Substitutions in a minibinder designed against the methyltransferase RsmD

The target was the 16S rRNA (guanine(966)-N(2))-methyltransferase RsmD from a Latescibacteria bacterium, possibly a single domain of it. The site was an arginine-rich surface formed by an N-terminal strand, a helix and another short strand. All structures and binding effects were predicted by a model, and experiments might show otherwise.

Target sequence: MGGEAKGRRIRVPGRKVRPTKGVVKKALFELLGEDIRGAKVLDLFAGAGGVGLEALSRGAGEVWFVDKDRRALRVIRENVTLLGMEGRAVVRGEDVLGFLREAARARFDVVFVDPPYGKDVLEDVLRALGEGGWVEEGGVVVSELPRKKQVPERIGPWKAVDGRAYGDTKLIFWRRDEDRTLSGDVRPHHLRPSRHSP

Starting minibinder, 75 residues: QPEDEFWEEVDFYPPSPEHGGNFVSRARGVVIEYPPSSAFELLVDALPDASEDEIEALLAEMIAEGEAAAEAARQ

Co-folded model of the target and the binder:
């Protein structure tokens, strides 16, 4: 009985969801480079999961997908199955800020944030990521925003350290502000090495 | 007819400690976890003929079933 009660067969209807316009760019993963291999990745507002699935296909150790839209979740399930990556995907069907208020059960090397158009939640998400301890030391947060959207250089514990524009969108890379350690060795890497190798 | 191509048939399970106290849908080897409020919204969509009171009763019944299964597993 493995502690699992009897399930119920249900049919979950989907609605058409516009695919995430996340710039799943060759350039994004070229910038992340080999650091994605073995990385623990969090894909917030995952949509169809394009960015998180690309990370899996490039060798990420584990990807967590968070989205509340049931059609997005179905597409994520389909694509995880097609890639044969069921053992490396964690899928959460819930609101992103609600998810981030939970006690962190994992820490992530890379976090993707692609909020829905028309919602200005980036600051709330960055603060929750910092306060909740969701990001490993040396980890990076990558946000996708409209090109013309202005954001502060610093949000909570995060500093914008790089950015790239693609048509009407842009990517901003965020790392923890290292003011306390400004004197001395600033690491040249964009990501920490994997820490989960035995 | 317009929505037939987007239906997904899943097995929907009560909360368990294995999944952090979340409800679970399972299909084709992939698990999706839902906290109770998200599970409610899922069932509103999946059971369009059920009232909200009926959905709450179903969720409460499932929670009780999960608790009983977890208790039995401890013996």
């Amino acid at each position: 009985m493995g502690g699992e009660a009897k399930g119920r067969r249900i049919r979950v209807p989907g609605r058409k969801v516009r695919p995430t316009k996340g710039v799943v760019k060759k350039a994004l993963f070229e910038l992340l480079g080999e650091d994605i291999r073995g990385a623990k990745v969090l894909d917030l507002f995952a949509g169809a999961g394009g960015v998180g699935l690309e990370a899996l296909s490039r060798g990420a150790g584990e990807v967590w997908f968070v989205d509340k839209d049931r059609r997005a979740l179905r597409v994520i399930r389909e694509n995880v199955t097609l890639l044969g990556m069921e053992g490396r995907a964690v899928v959460r069907g819930e609101d992103v800020l609600g998810f981030l208020r939970e006690a962190a059960r994992a820490r992530f090397d890379v976090v993707f944030v692609d909020p829905p158009y028309g919602k200005d939640v980036l600051e709330d998400v960055l603060r929750a990521l910092g306060e909740g301890g969701w990001v490993e030391e040396g980890g990076v947060v990558v946000s996708e925003l409209p090109r013309k959207k202005q954001v502060p250089e610093r949000i909570g514990p995060w500093k914008a350290v790089d950015g790239r524009a693609y048509g009407d969108t842009k990517l901003i890379f965020w790392r923890r502000d290292e003011d306390r350690t400004l004197s001395g060795d600033v690491r040249p890497h964009h990501l920490r090495p994997s820490r989960h190798s035995p | 007819q317009p929505e037939d191509e987007f239906w997904e048939e899943v097995d929907f399970y009560p909360p368990s400690p294995e999944h952090g106290g979340n409800f679970v849908s399972r299909a084709r080897g992939v698990v999706i976890e839902y906290p109770p409020s998200s599970a409610f919204e899922l069932l509103v969509d999946a059971l369009p003929d059920a009232s909200e009171d009926e959905i709450e009763a179903l969720l409460a019944e499932m929670i009780a079933e999960g608790e009983a299964a977890a208790e039995a597993a401890r013996q």

In the starting model, the binder's first strand paired with the target's R8–G14 segment, and its third strand with target V91 and G93. The target helix carrying R70, L73, R74 and R77 met several parts of the binder, while the binder's second helix lay against target R8 and A5. A script chose the substitutions, and each mutant was made from, and compared with, the best design so far.

1. E65Q was predicted to be neutral and was not kept. Binder E65, in the second helix, had formed a salt bridge with target R8. Glutamine has a similar shape but no charge, so that bridge may have been dispensable, although the mutant could not be placed reliably on the target.

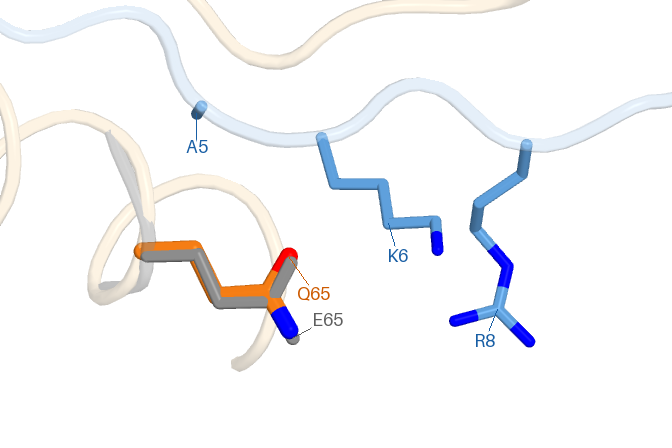
E65Q with target A5, K6 and R8, showing the old side chain in gray, the new one in orange and target residues in blue. These views use one predicted model apiece and draw its polar contacts as dashes; the text goes by what most predictions agree on, which may be fewer bonds.

2. E8F was predicted to weaken binding and was dropped. Binder E8, in the first strand, had paired its backbone with target V12, lain against R74 and R77, and formed a salt bridge with R77. The mutant's position was uncertain, but an uncharged ring plausibly suited these charged surroundings less well.

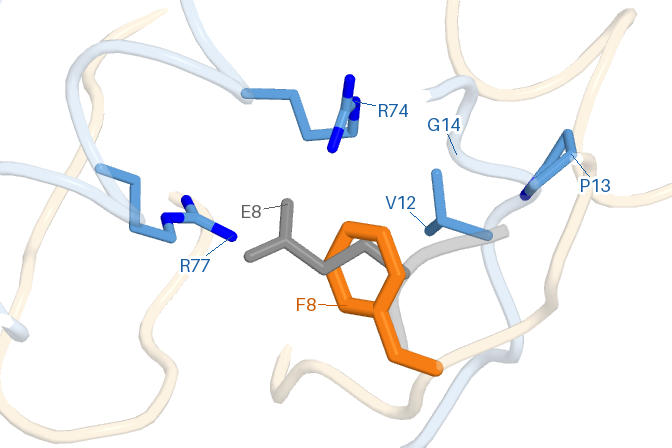
E8F with target V12, P13, G14, R74 and R77.

3. V30H+L58V ranked worse and was discarded. Binder V30, in the third strand, had touched target R77 and V80, with a backbone hydrogen bond to R77, while L58 in the second helix had rested on target R8. A polar ring or a shorter side chain could each have disturbed this packing, but no dependable model of the complex emerged.

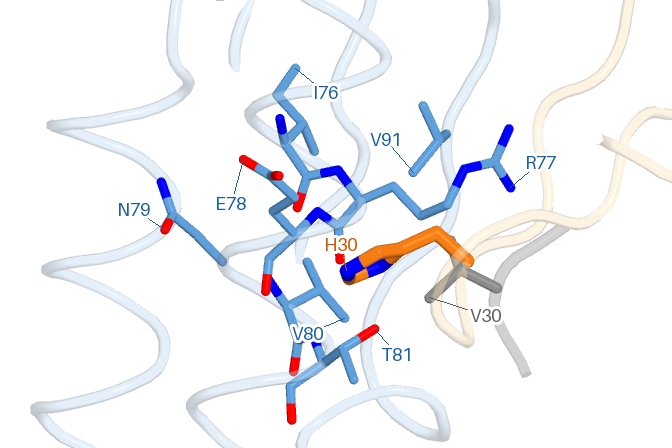
V30H, overlaid on the earlier design's pose, with target R77, V80, T81 and neighboring residues.

4. A27I was predicted to be deleterious and was not kept. Binder A27, in the second strand, had sat against target R77. A larger, branched side chain may have crowded the arginine, though the mutant's placement was too uncertain to confirm this.

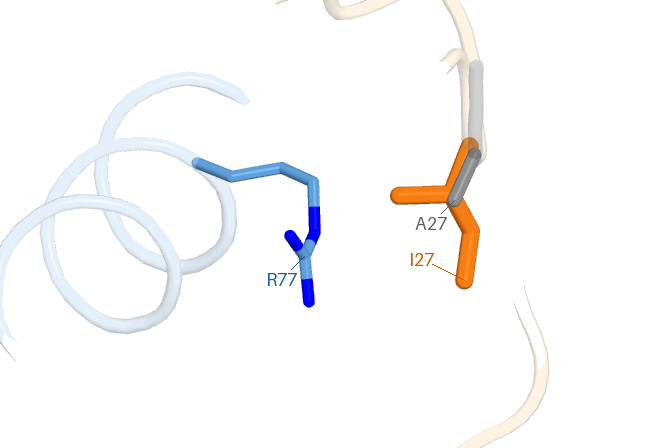
A27I with target R77.

5. A69T was predicted to be tolerated, and the starting design was retained. In the binder's second helix, alanine had touched target A5, and threonine also reached G3 and E4. Meanwhile, binder E61 lost its salt bridge with target R8. The wider contact with this terminal loop brought no evident net gain.

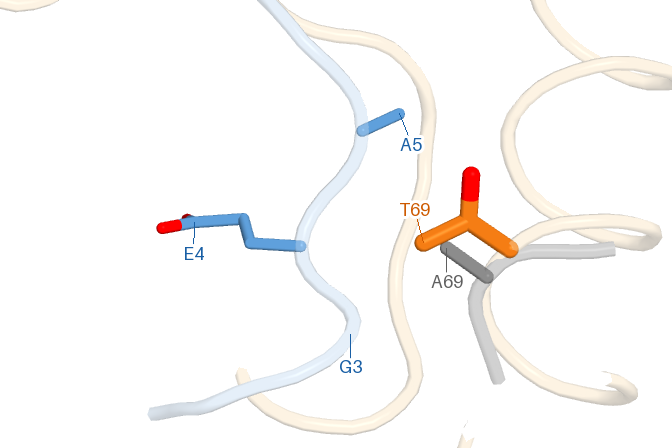
A69T with target G3, E4 and A5.

6. Y34L+L42Y was predicted to strengthen binding greatly and became the best design so far. Binder L34, in the third strand, touched target G93 as tyrosine had. In the first helix, L42 had lain against target V12 and R70, whereas Y42 kept the V12 contact and made a backbone hydrogen bond with R74. Elsewhere, binder D4 gained backbone pairing with target K16, V10 reached target V12, and S25 gained a backbone hydrogen bond to target R77. Binder V30 lost its own bond to R77, and E8 no longer packed against R74 or R77. Tyrosine's ring and hydroxyl may suit a surface mixing aliphatic and charged groups, but neither substitution was tested alone.

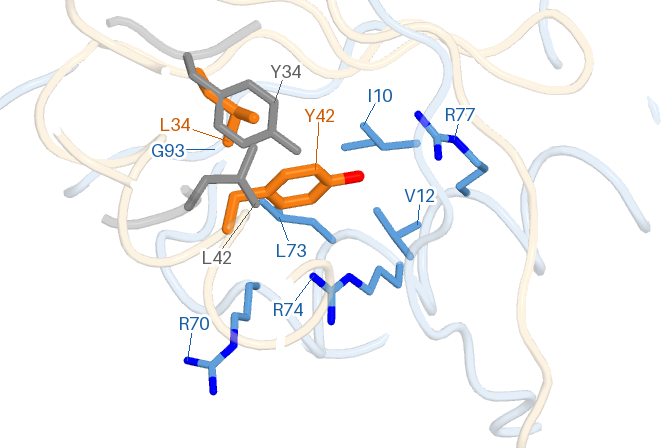
Y34L+L42Y with target I10, V12, R70, L73, R74, R77 and G93.

7. V31S ranked far worse and was set aside. Binder V31, in the third strand, had only grazed target V91, and the mutant gave no trustworthy binding geometry. The contacts did not explain so large an effect.

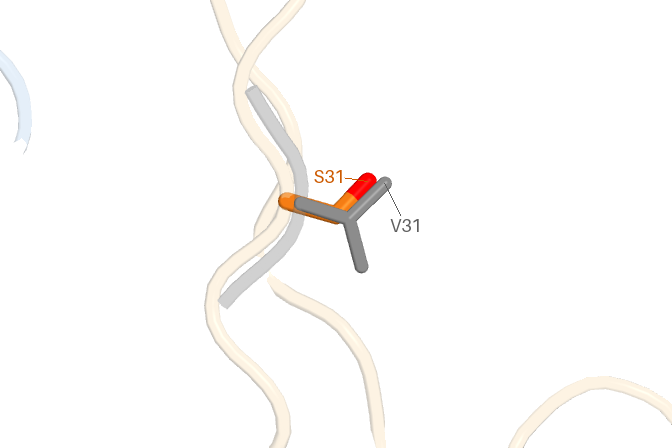
V31S, with no target residue close enough to be drawn.

8. N22F+I32K was predicted to be highly damaging and was dropped. Binder N22, in a loop, had scarcely reached target R92, whereas I32 in the third strand had nestled against target L73, R77 and V91. Lysine would bring positive charge to a largely hydrophobic patch beside an arginine. That seemed the likelier cause, but the substitutions were not separated and the mutant's position was unresolved.

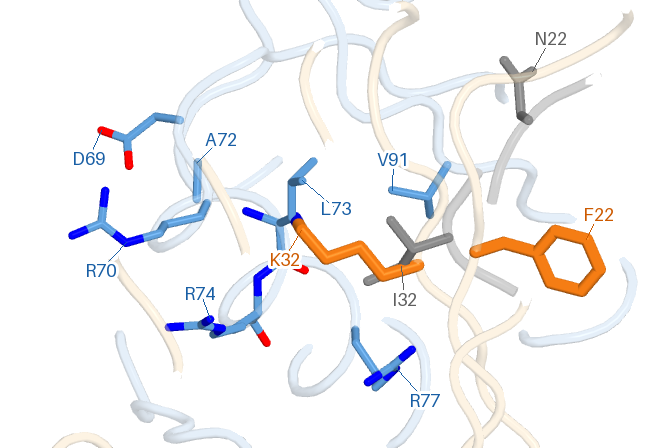
N22F+I32K, overlaid on the earlier design's pose, with target L73, R74, R77, V91 and nearby residues.

9. With S25W, predicted affinity was much lower, and the mutant was discarded. Binder S25, in the second strand, had made backbone and side-chain hydrogen bonds with target R77. Tryptophan lacks the hydroxyl and probably needed more room than was available, although no reliable complex was obtained.

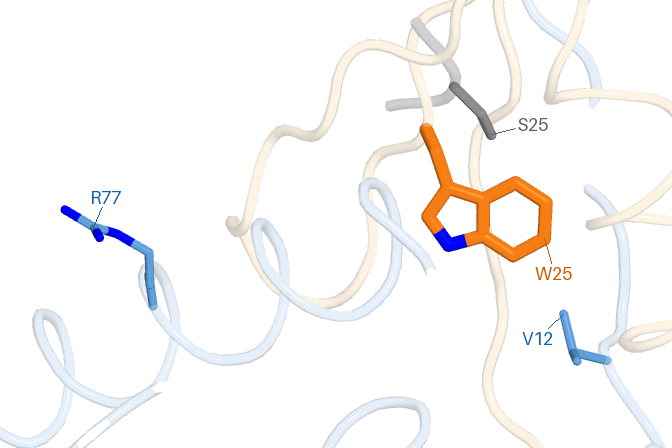
S25W with target V12 and R77.

10. L43I was predicted to be beneficial and was carried forward. In the binder's first helix, leucine had made only marginal contact with target I10, whereas isoleucine packed against it. Binder Y42 also gained contact with target R70, while L58 lost contact with target R8. Because the two side chains differ in branching rather than size, a better hydrophobic fit was a plausible explanation.

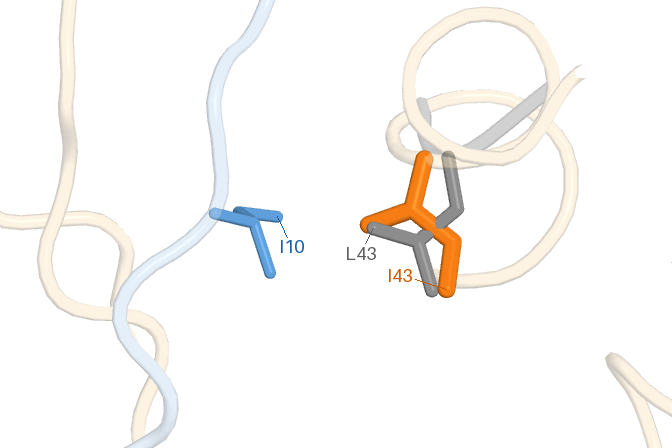
L43I with target I10.

11. F12Q+V44W ranked much worse and was not kept. Binder F12, in the first strand, had paired its backbone with target R8 and laid its ring on I10. V44, in the first helix, had hardly met target R70. Lost hydrophobic contact or added bulk could have been responsible, and without a credible placement the two could not be distinguished.

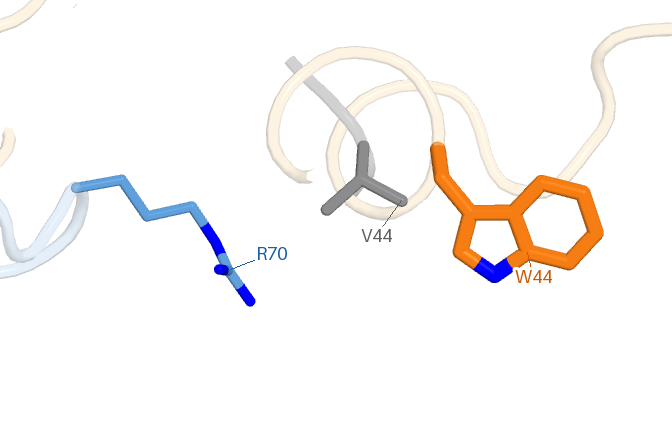
V44W, overlaid on the earlier design's pose, with target R70.

12. E8R was predicted to be neutral, so the binder kept its glutamate. Backbone pairing with target V12 persisted, and the salt bridge with target R77 gave way to one with target E78. With opposite charges adjacent on the target helix, either sign could apparently find a partner.

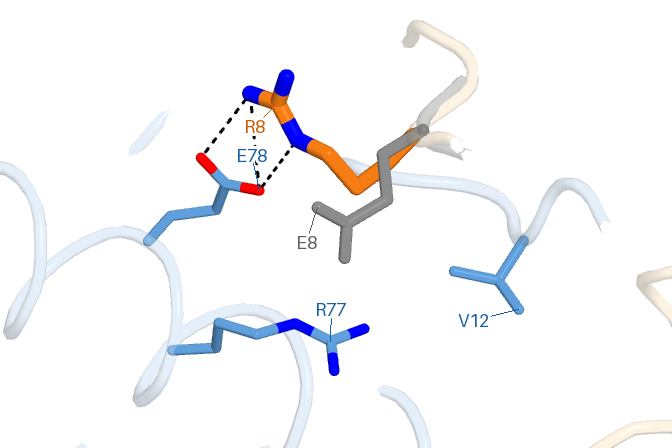
E8R with target V12, R77 and E78.

13. E8Q was predicted to be deleterious and was dropped. The binder's glutamine preserved backbone pairing with target V12, touched G14 and hydrogen-bonded to E78, but the salt bridge with R77 was gone. Taken with the phenylalanine and arginine mutants, this suggested that the position favored a side chain able to form an ion pair.

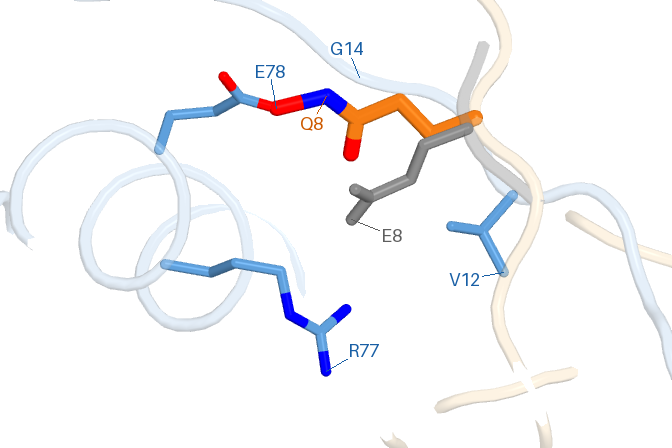
E8Q with target V12, G14, R77 and E78.

14. V31S+E33Y was predicted to be advantageous and became the best design so far. Binder S31, like valine, only brushed target V91. Y33, also in the third strand, retained backbone pairing with target V91 and G93 and contact with R92, but gave up glutamate's salt bridge with R92. Binder Y42 gained packing against target R74. An aromatic ring can lie favorably along an arginine, which may have helped. However, E33Y was never tested alone, and the contacts did not explain why V31S, so unfavorable by itself in an earlier design, was accommodated here.

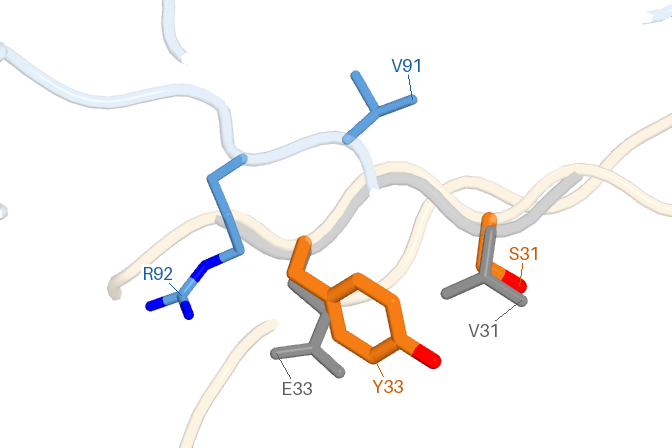
V31S+E33Y with target V91 and R92.

15. F12Y+L34M was predicted to weaken binding sharply and was discarded. Binder Y12 still paired with target R8 and touched I10, and M34 still touched target G93. The losses lay at the far end of the first strand: binder D4's pairing with target K16, E5's salt bridge with target R15 and F6's contact with target E78. The strand may have shifted, but neither substitution could be singled out.

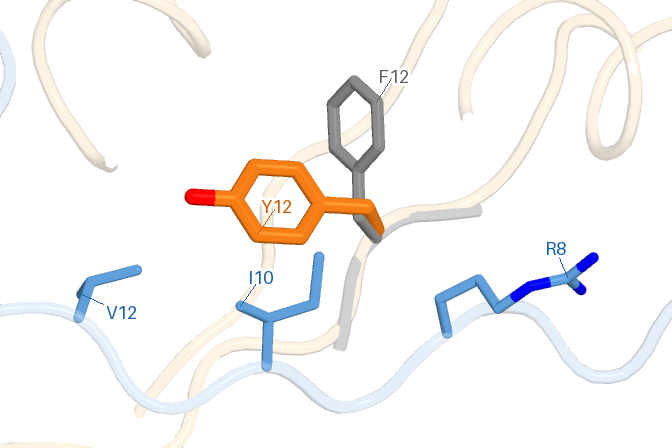
F12Y with target R8, I10 and V12.

16. For F6V, predicted affinity was lower, and phenylalanine was retained. Binder F6, in the first strand, had packed against target G14, R15, K16 and E78. Valine kept backbone pairing with G14 and contact with R15 and K16, but touched R74 instead of G14 and E78. Binder E8 gained a salt bridge with target R74, and V30 a backbone hydrogen bond to R77. Against this, binder E5 lost its bridge to target R15, V10 its contact with V12, and E41 its backbone hydrogen bond with R70. The larger ring probably spanned the target's strand and helix better.

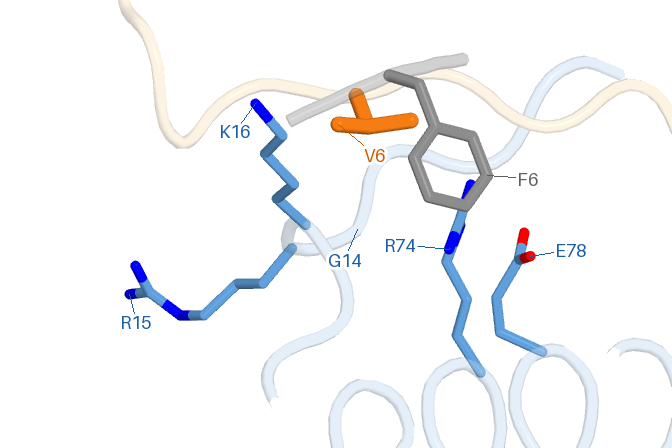
F6V with target G14, R15, K16, R74 and E78.

17. V10H+F12Y ranked far worse and was not kept. In the binder's first strand, H10 retained backbone pairing with target I10 and contact with V12, but traded valine's packing on I10 for a hydrogen bond to R77. Y12 kept phenylalanine's contacts. Binder V30 gained a backbone hydrogen bond to target R77, while the E5 and E8 salt bridges with target R15 and R77 disappeared, as did F6's contact with target E78. Added polarity beside target I10 may have been costly. Both F12Y mutants fared poorly, though each carried another substitution.

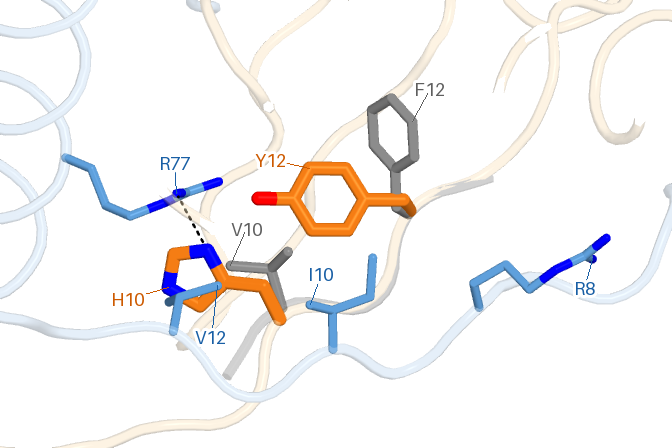
V10H+F12Y with target R8, I10, V12 and R77.

18. Y13H was predicted to be tolerated but was not adopted. At the end of the binder's first strand, histidine lay against target G7 just as tyrosine had, and binder Y33 gained contact with target V90. Either ring seemed adequate against a residue with no side chain.

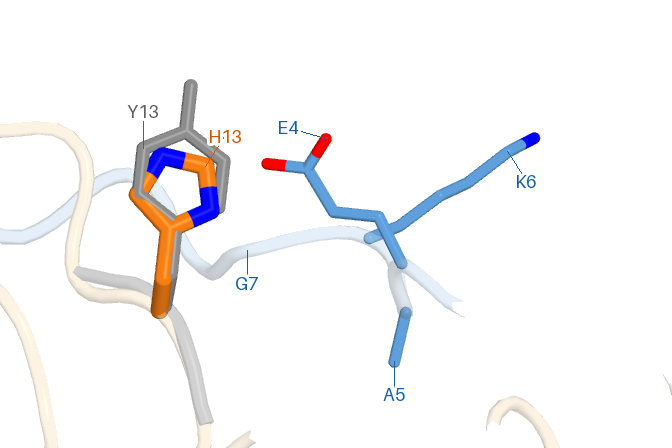
Y13H with target E4, A5, K6 and G7.

The best design overall was mutant 14, which carried V31S+E33Y+Y34L+L42Y+L43I. It ranked far better than the starting design, and its interface was predicted with confidence.

Final sequence: QPEDEFWEEVDFYPPSPEHGGNFVSRARGVSIYLPPSSAFEYIVDALPDASEDEIEALLAEMIAEGEAAAEAARQ

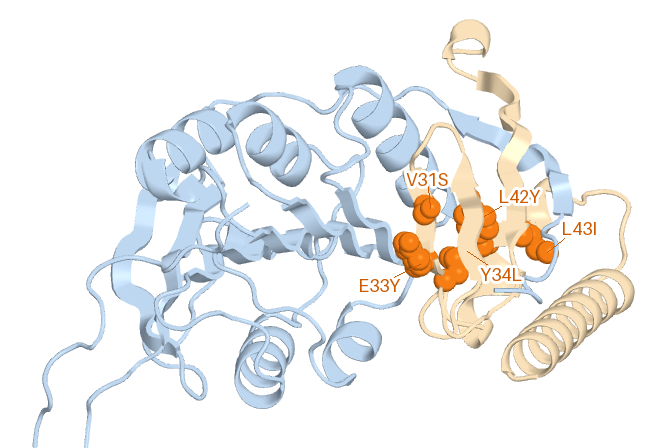
The final complex, with the target in pale blue, the binder in pale orange and side chains that differ from the start as orange spheres.

Overall, the predictions favored a binder that paired its backbone with both target strands, through binder residues 4–12 along target R8–K16 and residue 33 at target V91 and G93. Hydrophobic side chains supported this pairing. A large ring was preferred at binder position 6, and isoleucine over leucine at 43, near target I10. Binder V10 and F12 on target I10, and I32 on target L73, R77 and V91, appeared worth preserving, although they were changed only in double mutants.

Around target R77, the predictions favored small residues at binder positions 25 and 27 and a charged residue, glutamate or arginine, at 8. Tyrosines at binder positions 42, against the target helix, and 33, against target R92, belonged to favored pairs, with L34 and S31 respectively. Binder positions 13, 65 and 69 tolerated the conservative changes tried. The predictions argued against bulk at 25 or 27, an uncharged residue at 8, a small one at 6, V31S on its own and, less certainly, polar or charged groups in the hydrophobic contacts at 10, 12 and 32.